Researcher: The target is an antibiotic biosynthesis monooxygenase from an unclassified Herbaspirillum, possibly just one domain. Its site spans a helical surface and neighbouring strands and loops.

Target sequence: MQKILISYSTRPERADENADLIRDVFDELRKTAPEGLRYMALRAANGQFFHFLQAPEGVEPFAQSEAFASFQWDIRTRLLAPAQRLDVTVVGSYGMTDDDS

Starting nanobody: QVQLVESGGGLVQAGDSLRLACAASGITLSDAMAGWFRQAPGKEREYIARISKITGRTYYADSVKGRYTISRDNAKNTAYLQMNSLKPEDTANYYCAAMSKAYFDNIGNGNLYWGQGTQVTVSS

Backbone model:
Amino acid sequence: MQKILISYSTRPERADENADLIRDVFDELRKTAPEGLRYMALRAANGQFFHFLQAPEGVEPFAQSEAFASFQWDIRTRLLAPAQRLDVTVVGSYGMTDDDS
Amino acid sequence: QVQLVESGGGLVQAGDSLRLACAASGITLSDAMAGWFRQAPGKEREYIARISKITGRTYYADSVKGRYTISRDNAKNTAYLQMNSLKPEDTANYYCAAMSKAYFDNIGNGNLYWGQGTQVTVSS
């Protein structure tokens, strides 16, 4: 299992658009229900976004995702600076994601 | 060896229409998200339109919505941008782009192929 954390900040005027594109990704995921994928996206009040993904090693979970392609299409125009990627280890979790609306 | 070749740019008057074409080789546009960006002098490149690979649904930036129409001819492997009611602020270099796959670990960049661009100049 690979575990990846990605963070970035958007231009303030583009944050709602960014969030809407992310919601479309999750709407698609609920329909396709890909095996072994766990994924959470968060928006902070300061305009920072966080994406946490857990997936099998060597899997490209969004290669065929139209919603993710739409989100990624013009993301460079929404970002204030390049996104930061971290490989992470989960130190703990409890009761997460029942509230993803 | 993906190649995107734009054509149809030029000098026009405010209120005129233009149609841009993007002929693709090395990539099948029906299997890709395709679209257009533009870049005015001294400004950052901006998204203007895209067409989805699976549904063929079209999307537009607010600055061009209602004036521009994107389409795709799968038999010719060509995307088009119809630009109506052109304004001087539409003056820019227009780039065709395509994305065949999206990747999570390259989230901030996208994996787009780009054309060389075609200049559109709208005089008042």

Modeller: All structures and binding effects here are computed predictions, not measurements. Numbering runs sequentially along each chain, without an antibody scheme. The binder's CDR2 meets target Glu66, its Met33, Phe37 and Tyr47 help surround target Trp73, and its CDR3 sets Phe104 and Ile107 against a largely hydrophobic patch.

Researcher: Where does Gly35 to Leu with Gly108 to Gln land relative to this baseline?

Modeller: Below it, as predicted. Leu35 in CDR1 meets target Trp73, and Gln108 in CDR3 hydrogen-bonds to target Ala83's backbone. However, binder Glu44 loses its salt bridge to target Arg11, so the added bulk may shift the fit.

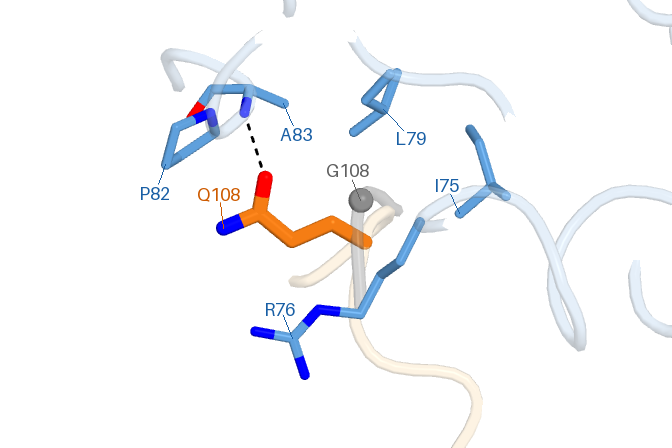
Gly108 to Gln near target Pro82 and Ala83, with the old side chain gray, the new orange and target residues blue. Only one of the repeated predictions is pictured each time, with dashes for its possible hydrogen bonds; the text counts only contacts that most of the models share.

Researcher: Is Tyr103 to Trp, Phe104 to Asn and Gly108 to Pro better, worse or a tie?

Modeller: Predicted worse. Phe104 touches seven target residues, including Ile6, Tyr39 and His51, whereas polar Asn104 makes only a backbone hydrogen bond to target Arg85. New hydrophobic packing by Trp103 and Pro108 apparently cannot compensate.

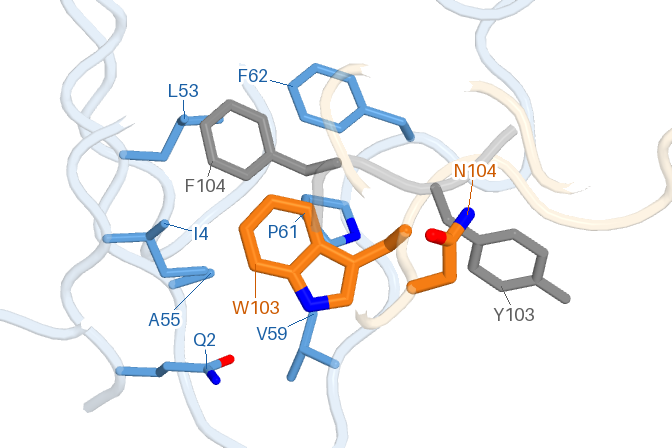
Tyr103 to Trp and Phe104 to Asn near target Ile4, Leu53 and Phe62.

Researcher: Does Ala102 to Phe with Phe104 to Val improve, impair or maintain binding?

Modeller: It is predicted to impair it greatly. Phe102 trades target Ala69 for Gln72, while Val104 reaches only target Leu53, Pro61 and Phe62. Valine is probably too short to replace the ring.

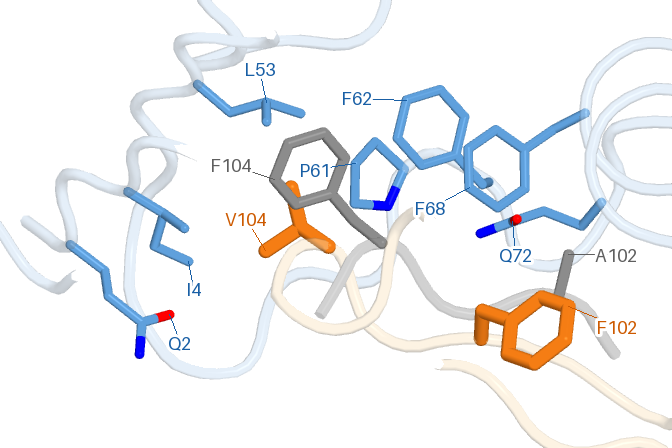
Phe104 to Val and Ala102 to Phe near target Leu53, Phe62 and Phe68.

Researcher: Should Gly35 to Leu, Lys101 to Ile, Asn106 to Arg and Leu112 to His increase affinity?

Modeller: No, a large decrease is expected. The original residues touch target Trp73, Ala63 and Gln72, but the mutant cannot be placed reliably, so contacts offer no explanation.

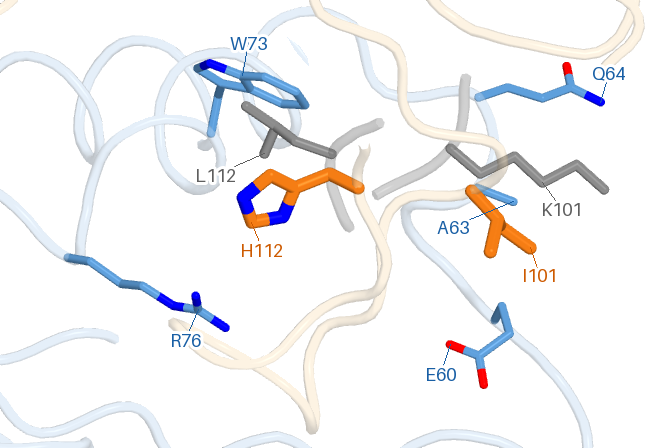
Leu112 to His and Lys101 to Ile near target Ala63 and Trp73.

Researcher: Would Gly35 to Ser with Ser52 to Pro bind more strongly or weakly?

Modeller: Much more weakly, by prediction. Proline lacks the hydrogen-bonding groups that Ser52 can offer target Glu66, though this mutant's placement is too uncertain to establish a cause.

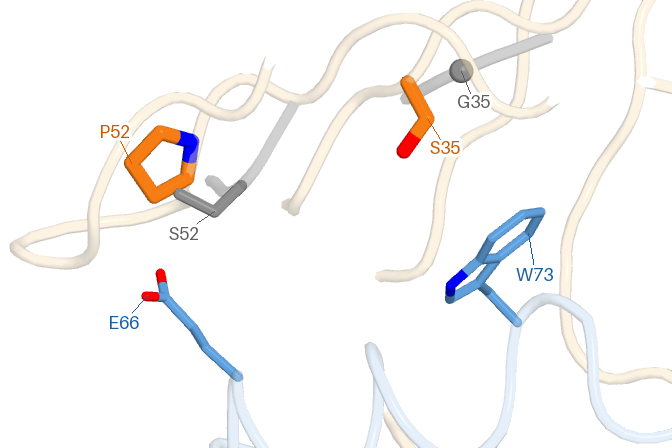
Ser52 to Pro and Gly35 to Ser near target Glu66 and Trp73.

Researcher: Where does the mutant with Ser52 to Asp, Tyr103 to Val, Ile107 to Thr and Asn109 to Asp land?

Modeller: On par in the predictions, so the baseline stays. Asp109 gains a salt bridge to target Arg76. That may offset Asp52 facing the like charge of target Glu66, Val103 leaving target Glu60, and Thr107 losing isoleucine's hydrophobic contacts.

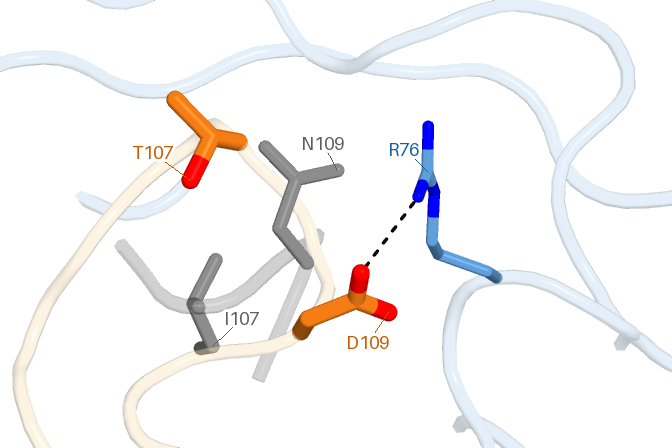
Ile107 to Thr and Asn109 to Asp near target Arg76, with the old binder overlaid on the new pose.

Researcher: How would you tag Asp105 to Glu, Ile107 to Leu and Gly108 to Ala?

Modeller: A predicted tie, and not carried forward. The chemistry changes little: Glu105 remains near acidic target Glu60, Leu107 keeps isoleucine's partners while adding target Tyr8 and Ile75, and Ala108 rests on target Ala83.

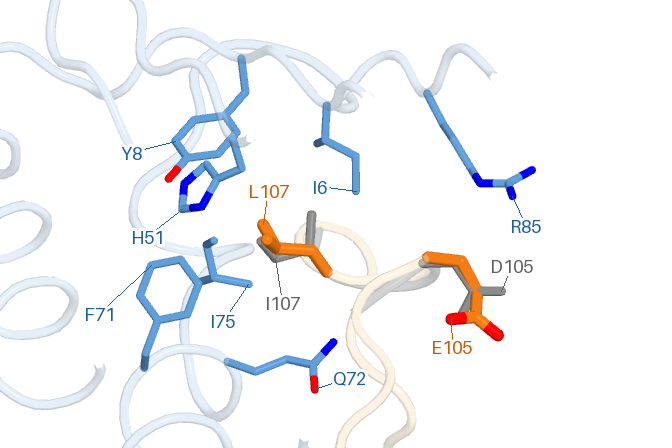
Ile107 to Leu and Asp105 to Glu near target Ile6, Phe71 and Arg85.

Researcher: What is your estimate for Ala102 to Val, Ile107 to Leu and Asn109 to Gln?

Modeller: Binding is expected to suffer. Val102 adds target Phe62 and Gln109 bonds to target Ala83's backbone, but here Leu107 loses target His51 and Gln72. Leucine's fit seems to depend on its neighbours.

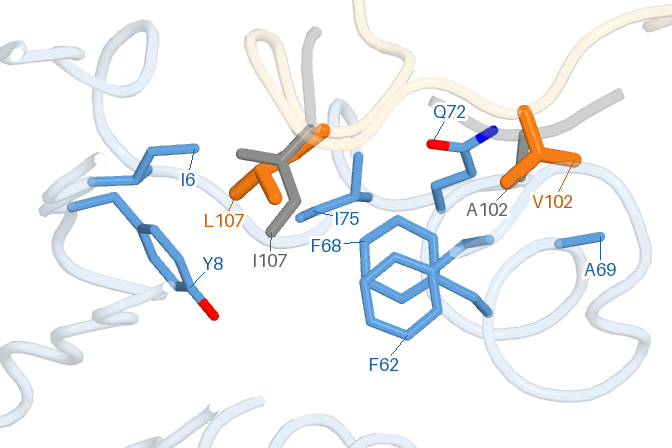
Ile107 to Leu and Ala102 to Val near target Ile6, Phe62 and Phe68.

Researcher: Is Lys53 to Pro with Gly110 to Pro expected to raise affinity?

Modeller: Yes, an increase is expected, and this becomes the baseline. Pro53 replaces a backbone hydrogen bond to target Glu66 with packing. Pro110 lies against target Gln72 and Ile75, where glycine only grazes Gln72. Either proline may also stiffen its loop.

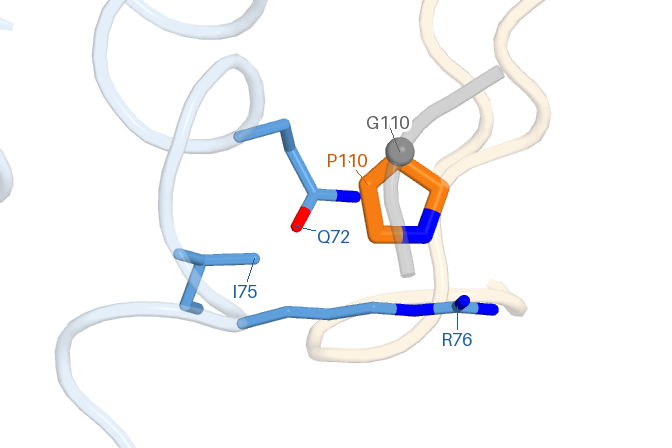
Gly110 to Pro near target Gln72, Ile75 and Arg76.

Researcher: Would Arg50 to Tyr, Ser52 to Trp, Thr55 to Ile and Ala97 to Ser give a stronger or weaker binder?

Modeller: Far weaker, as modelled. Trp52 and Ile55 gain packing against target Glu66, and Ser97 keeps target Trp73. But Tyr50 loses target Ser70, and the salt bridge to target Arg11 disappears. A bulkier CDR2 may seat poorly.

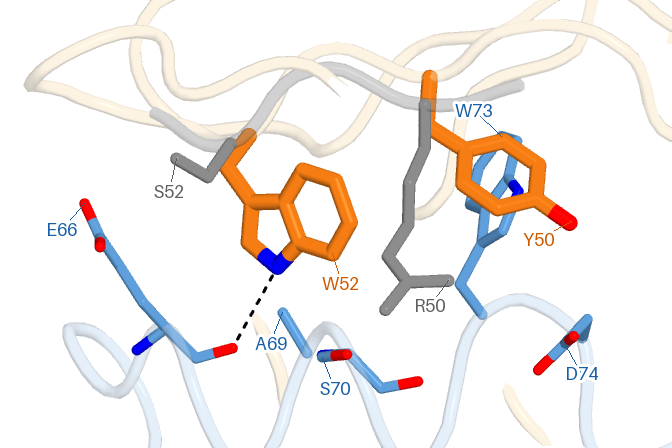
Arg50 to Tyr and Ser52 to Trp near target Glu66, Ser70 and Trp73.

Researcher: Where do Thr55 to Ser, Ala102 to Pro, Tyr103 to Ser and Gly108 to Asp put us against the baseline?

Modeller: Above it in predicted binding, so all four are kept. Ser55 hydrogen-bonds to target Glu66, which threonine only brushes. Pro102 extends beyond target Phe68 to Phe62, Ala63 and Ala69. Ser103 and Asp108 make backbone-mediated hydrogen bonds to target Gln72 and Ala83, respectively, and binder Phe104 regains target Ile6, Tyr39 and His51. No single mutation can take the credit.

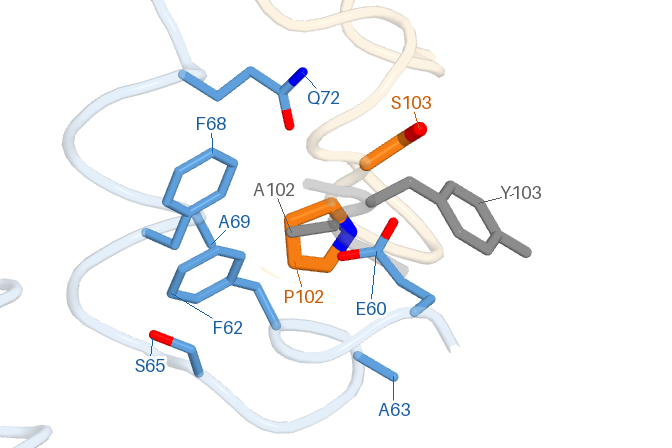
Ala102 to Pro and Tyr103 to Ser near target Phe62, Phe68 and Gln72.

Researcher: Better, worse or tied for Ala97 to Val, Ser103 to Ile, Asn106 to Ile and Leu112 to Val?

Modeller: Far worse, by prediction. Ile106 enters the hydrophobic patch while binder Phe104 loses target Ile6, suggesting competition for space. Val97 keeps target Trp73, but the shorter Val112 scarcely reaches it.

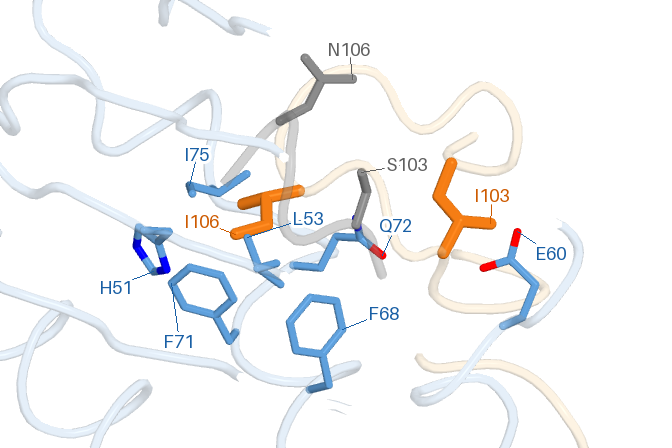
Asn106 to Ile and Ser103 to Ile near target His51, Glu60 and Phe68, with the old binder overlaid on the new pose.

Researcher: What would Met33 to Ala with Lys101 to Gln do to binding?

Modeller: A severe impairment is predicted. Ala33 keeps target Trp73 but loses Ala69 and Ser70, and Gln101 gives up a faint contact with target Ala63. Losing a positive charge near target Glu60 might also matter.

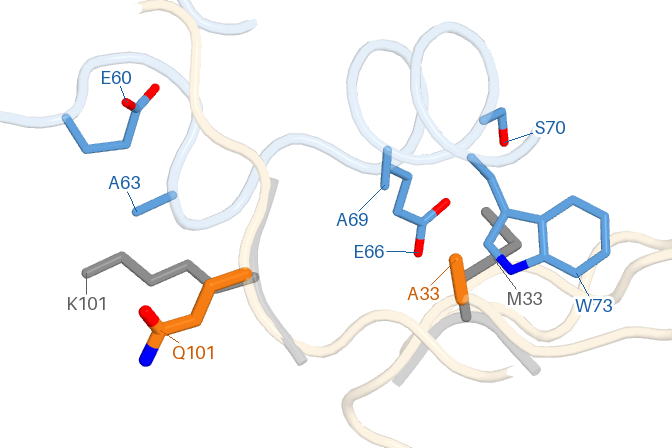
Met33 to Ala and Lys101 to Gln near target Glu60, Ala69 and Trp73.

Researcher: Should Met33 to Glu with Phe104 to Ile increase affinity?

Modeller: No, a steep drop is expected. Glu33 loses target Ser70 and puts a charge against Trp73, while Ile104 loses target Ile4, Tyr39 and His51. Both plausibly weaken hydrophobic packing.

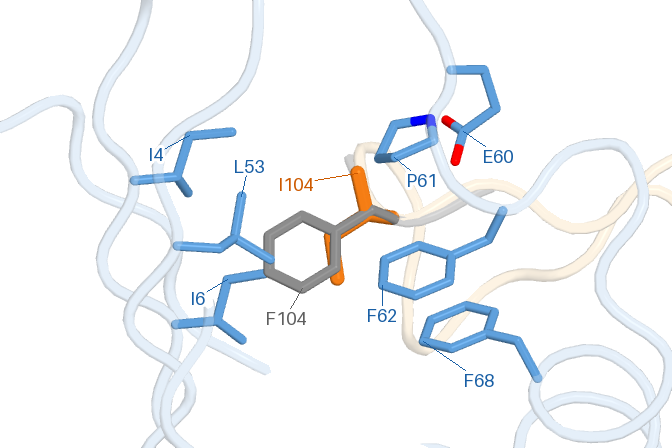
Phe104 to Ile near target Ile6, Leu53 and Phe68.

Researcher: Stronger or weaker with Met33 to Ala, Ser52 to Leu and Asp105 to Leu?

Modeller: Predicted stronger, making this the baseline. Leu52 extends beyond target Glu66 to Ser70, and Leu105 swaps a salt bridge with target Arg85 for packing against it and Ile4. Binder Arg50 gains a salt bridge to target Asp74. Ala33 again touches only target Trp73, so the gains may outweigh its lost packing.

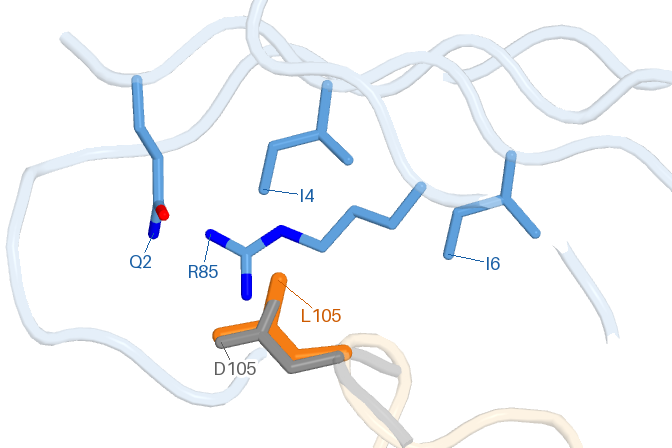
Asp105 to Leu near target Ile4 and Arg85.

Researcher: Where does the mutant with Ser55 to Gly, Ser103 to Pro and Phe104 to Ile land?

Modeller: Far below the baseline, as computed. The serines' hydrogen bonds to target Glu66, Glu60 and Gln72 vanish, and Ile104 reaches only target Leu53, Pro61 and Phe62. Polar and hydrophobic losses probably add up.

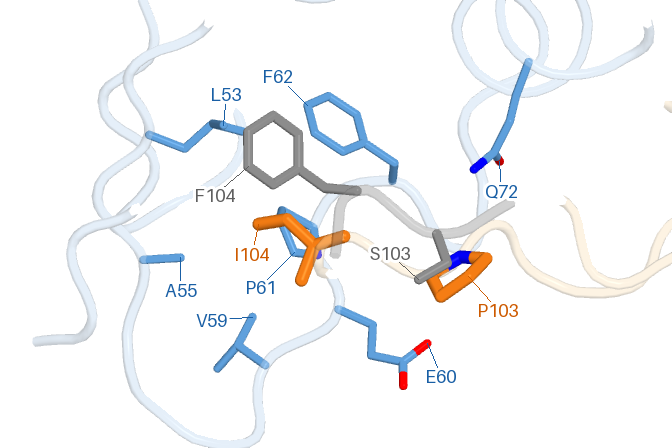
Phe104 to Ile and Ser103 to Pro near target Leu53, Glu60 and Gln72.

Researcher: How would you tag Leu52 to Ile, Ser103 to Arg, Phe104 to Tyr and Asp108 to Ser?

Modeller: Predicted much worse. Ser108 keeps target Ala83, but Ile52 loses target Glu66 and Arg103 loses target Glu60. Tyr104 misses target Ile6, Tyr39 and His51, perhaps because its hydroxyl is hard to bury.

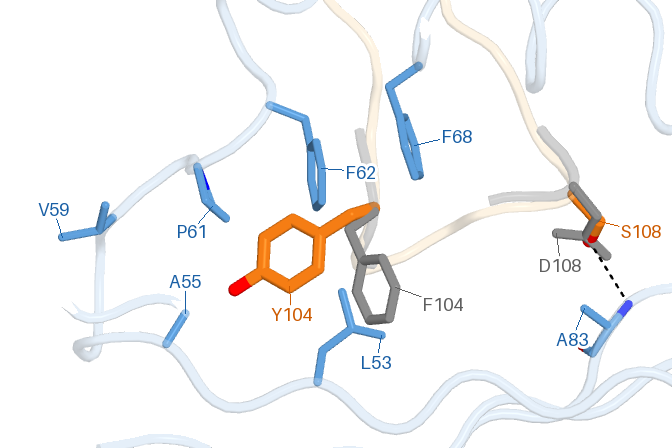
Phe104 to Tyr and Asp108 to Ser near target Leu53, Phe62 and Ala83.

Researcher: Which design is best overall?

Modeller: The one carrying Ala33, Leu52, Pro53, Ser55, Pro102, Ser103, Leu105, Asp108 and Pro110. It is predicted to bind far better than the start, with a confidently modelled interface.

Final sequence: QVQLVESGGGLVQAGDSLRLACAASGITLSDAAAGWFRQAPGKEREYIARILPISGRTYYADSVKGRYTISRDNAKNTAYLQMNSLKPEDTANYYCAAMSKPSFLNIDNPNLYWGQGTQVTVSS

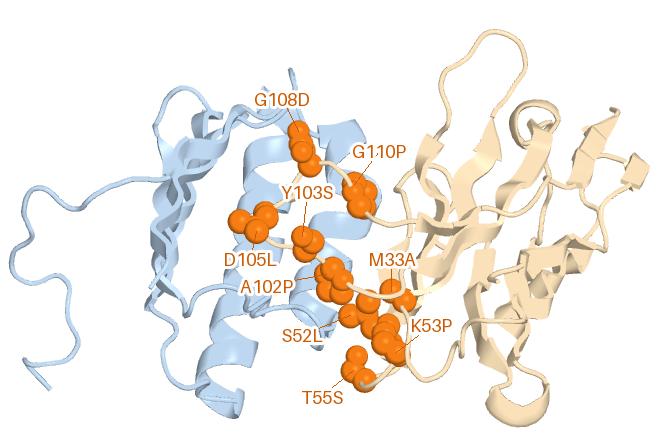
The final complex, with the target pale blue, the binder pale orange and side chains changed from the start as orange spheres.

Researcher: What does this target want from a binder?

Modeller: The predictions favor phenylalanine at binder position 104, against the patch around target Ile6, Tyr39, His51 and Phe68. Binder Leu105 and Ile107 extend that packing, although 107 can tolerate changes. They also favor surrounding target Trp73 with binder Phe37, Tyr47, Met99 and Leu112, while binder Arg50 pairs with target Asp74.

Around these, the favored binder has small polar residues at 55, 103 and 108, hydrogen-bonding to target Glu66, Glu60 and Ala83, respectively. It also packs with leucine at 52 and prolines at 53, 102 and 110, and its CDR3 backbone bonds to target Gln72.

The predictions argue against replacing binder Phe104, crowding it from position 106, or enlarging binder Gly35. Every such mutant fares worse, but each carries other mutations too, so these lessons remain inferences.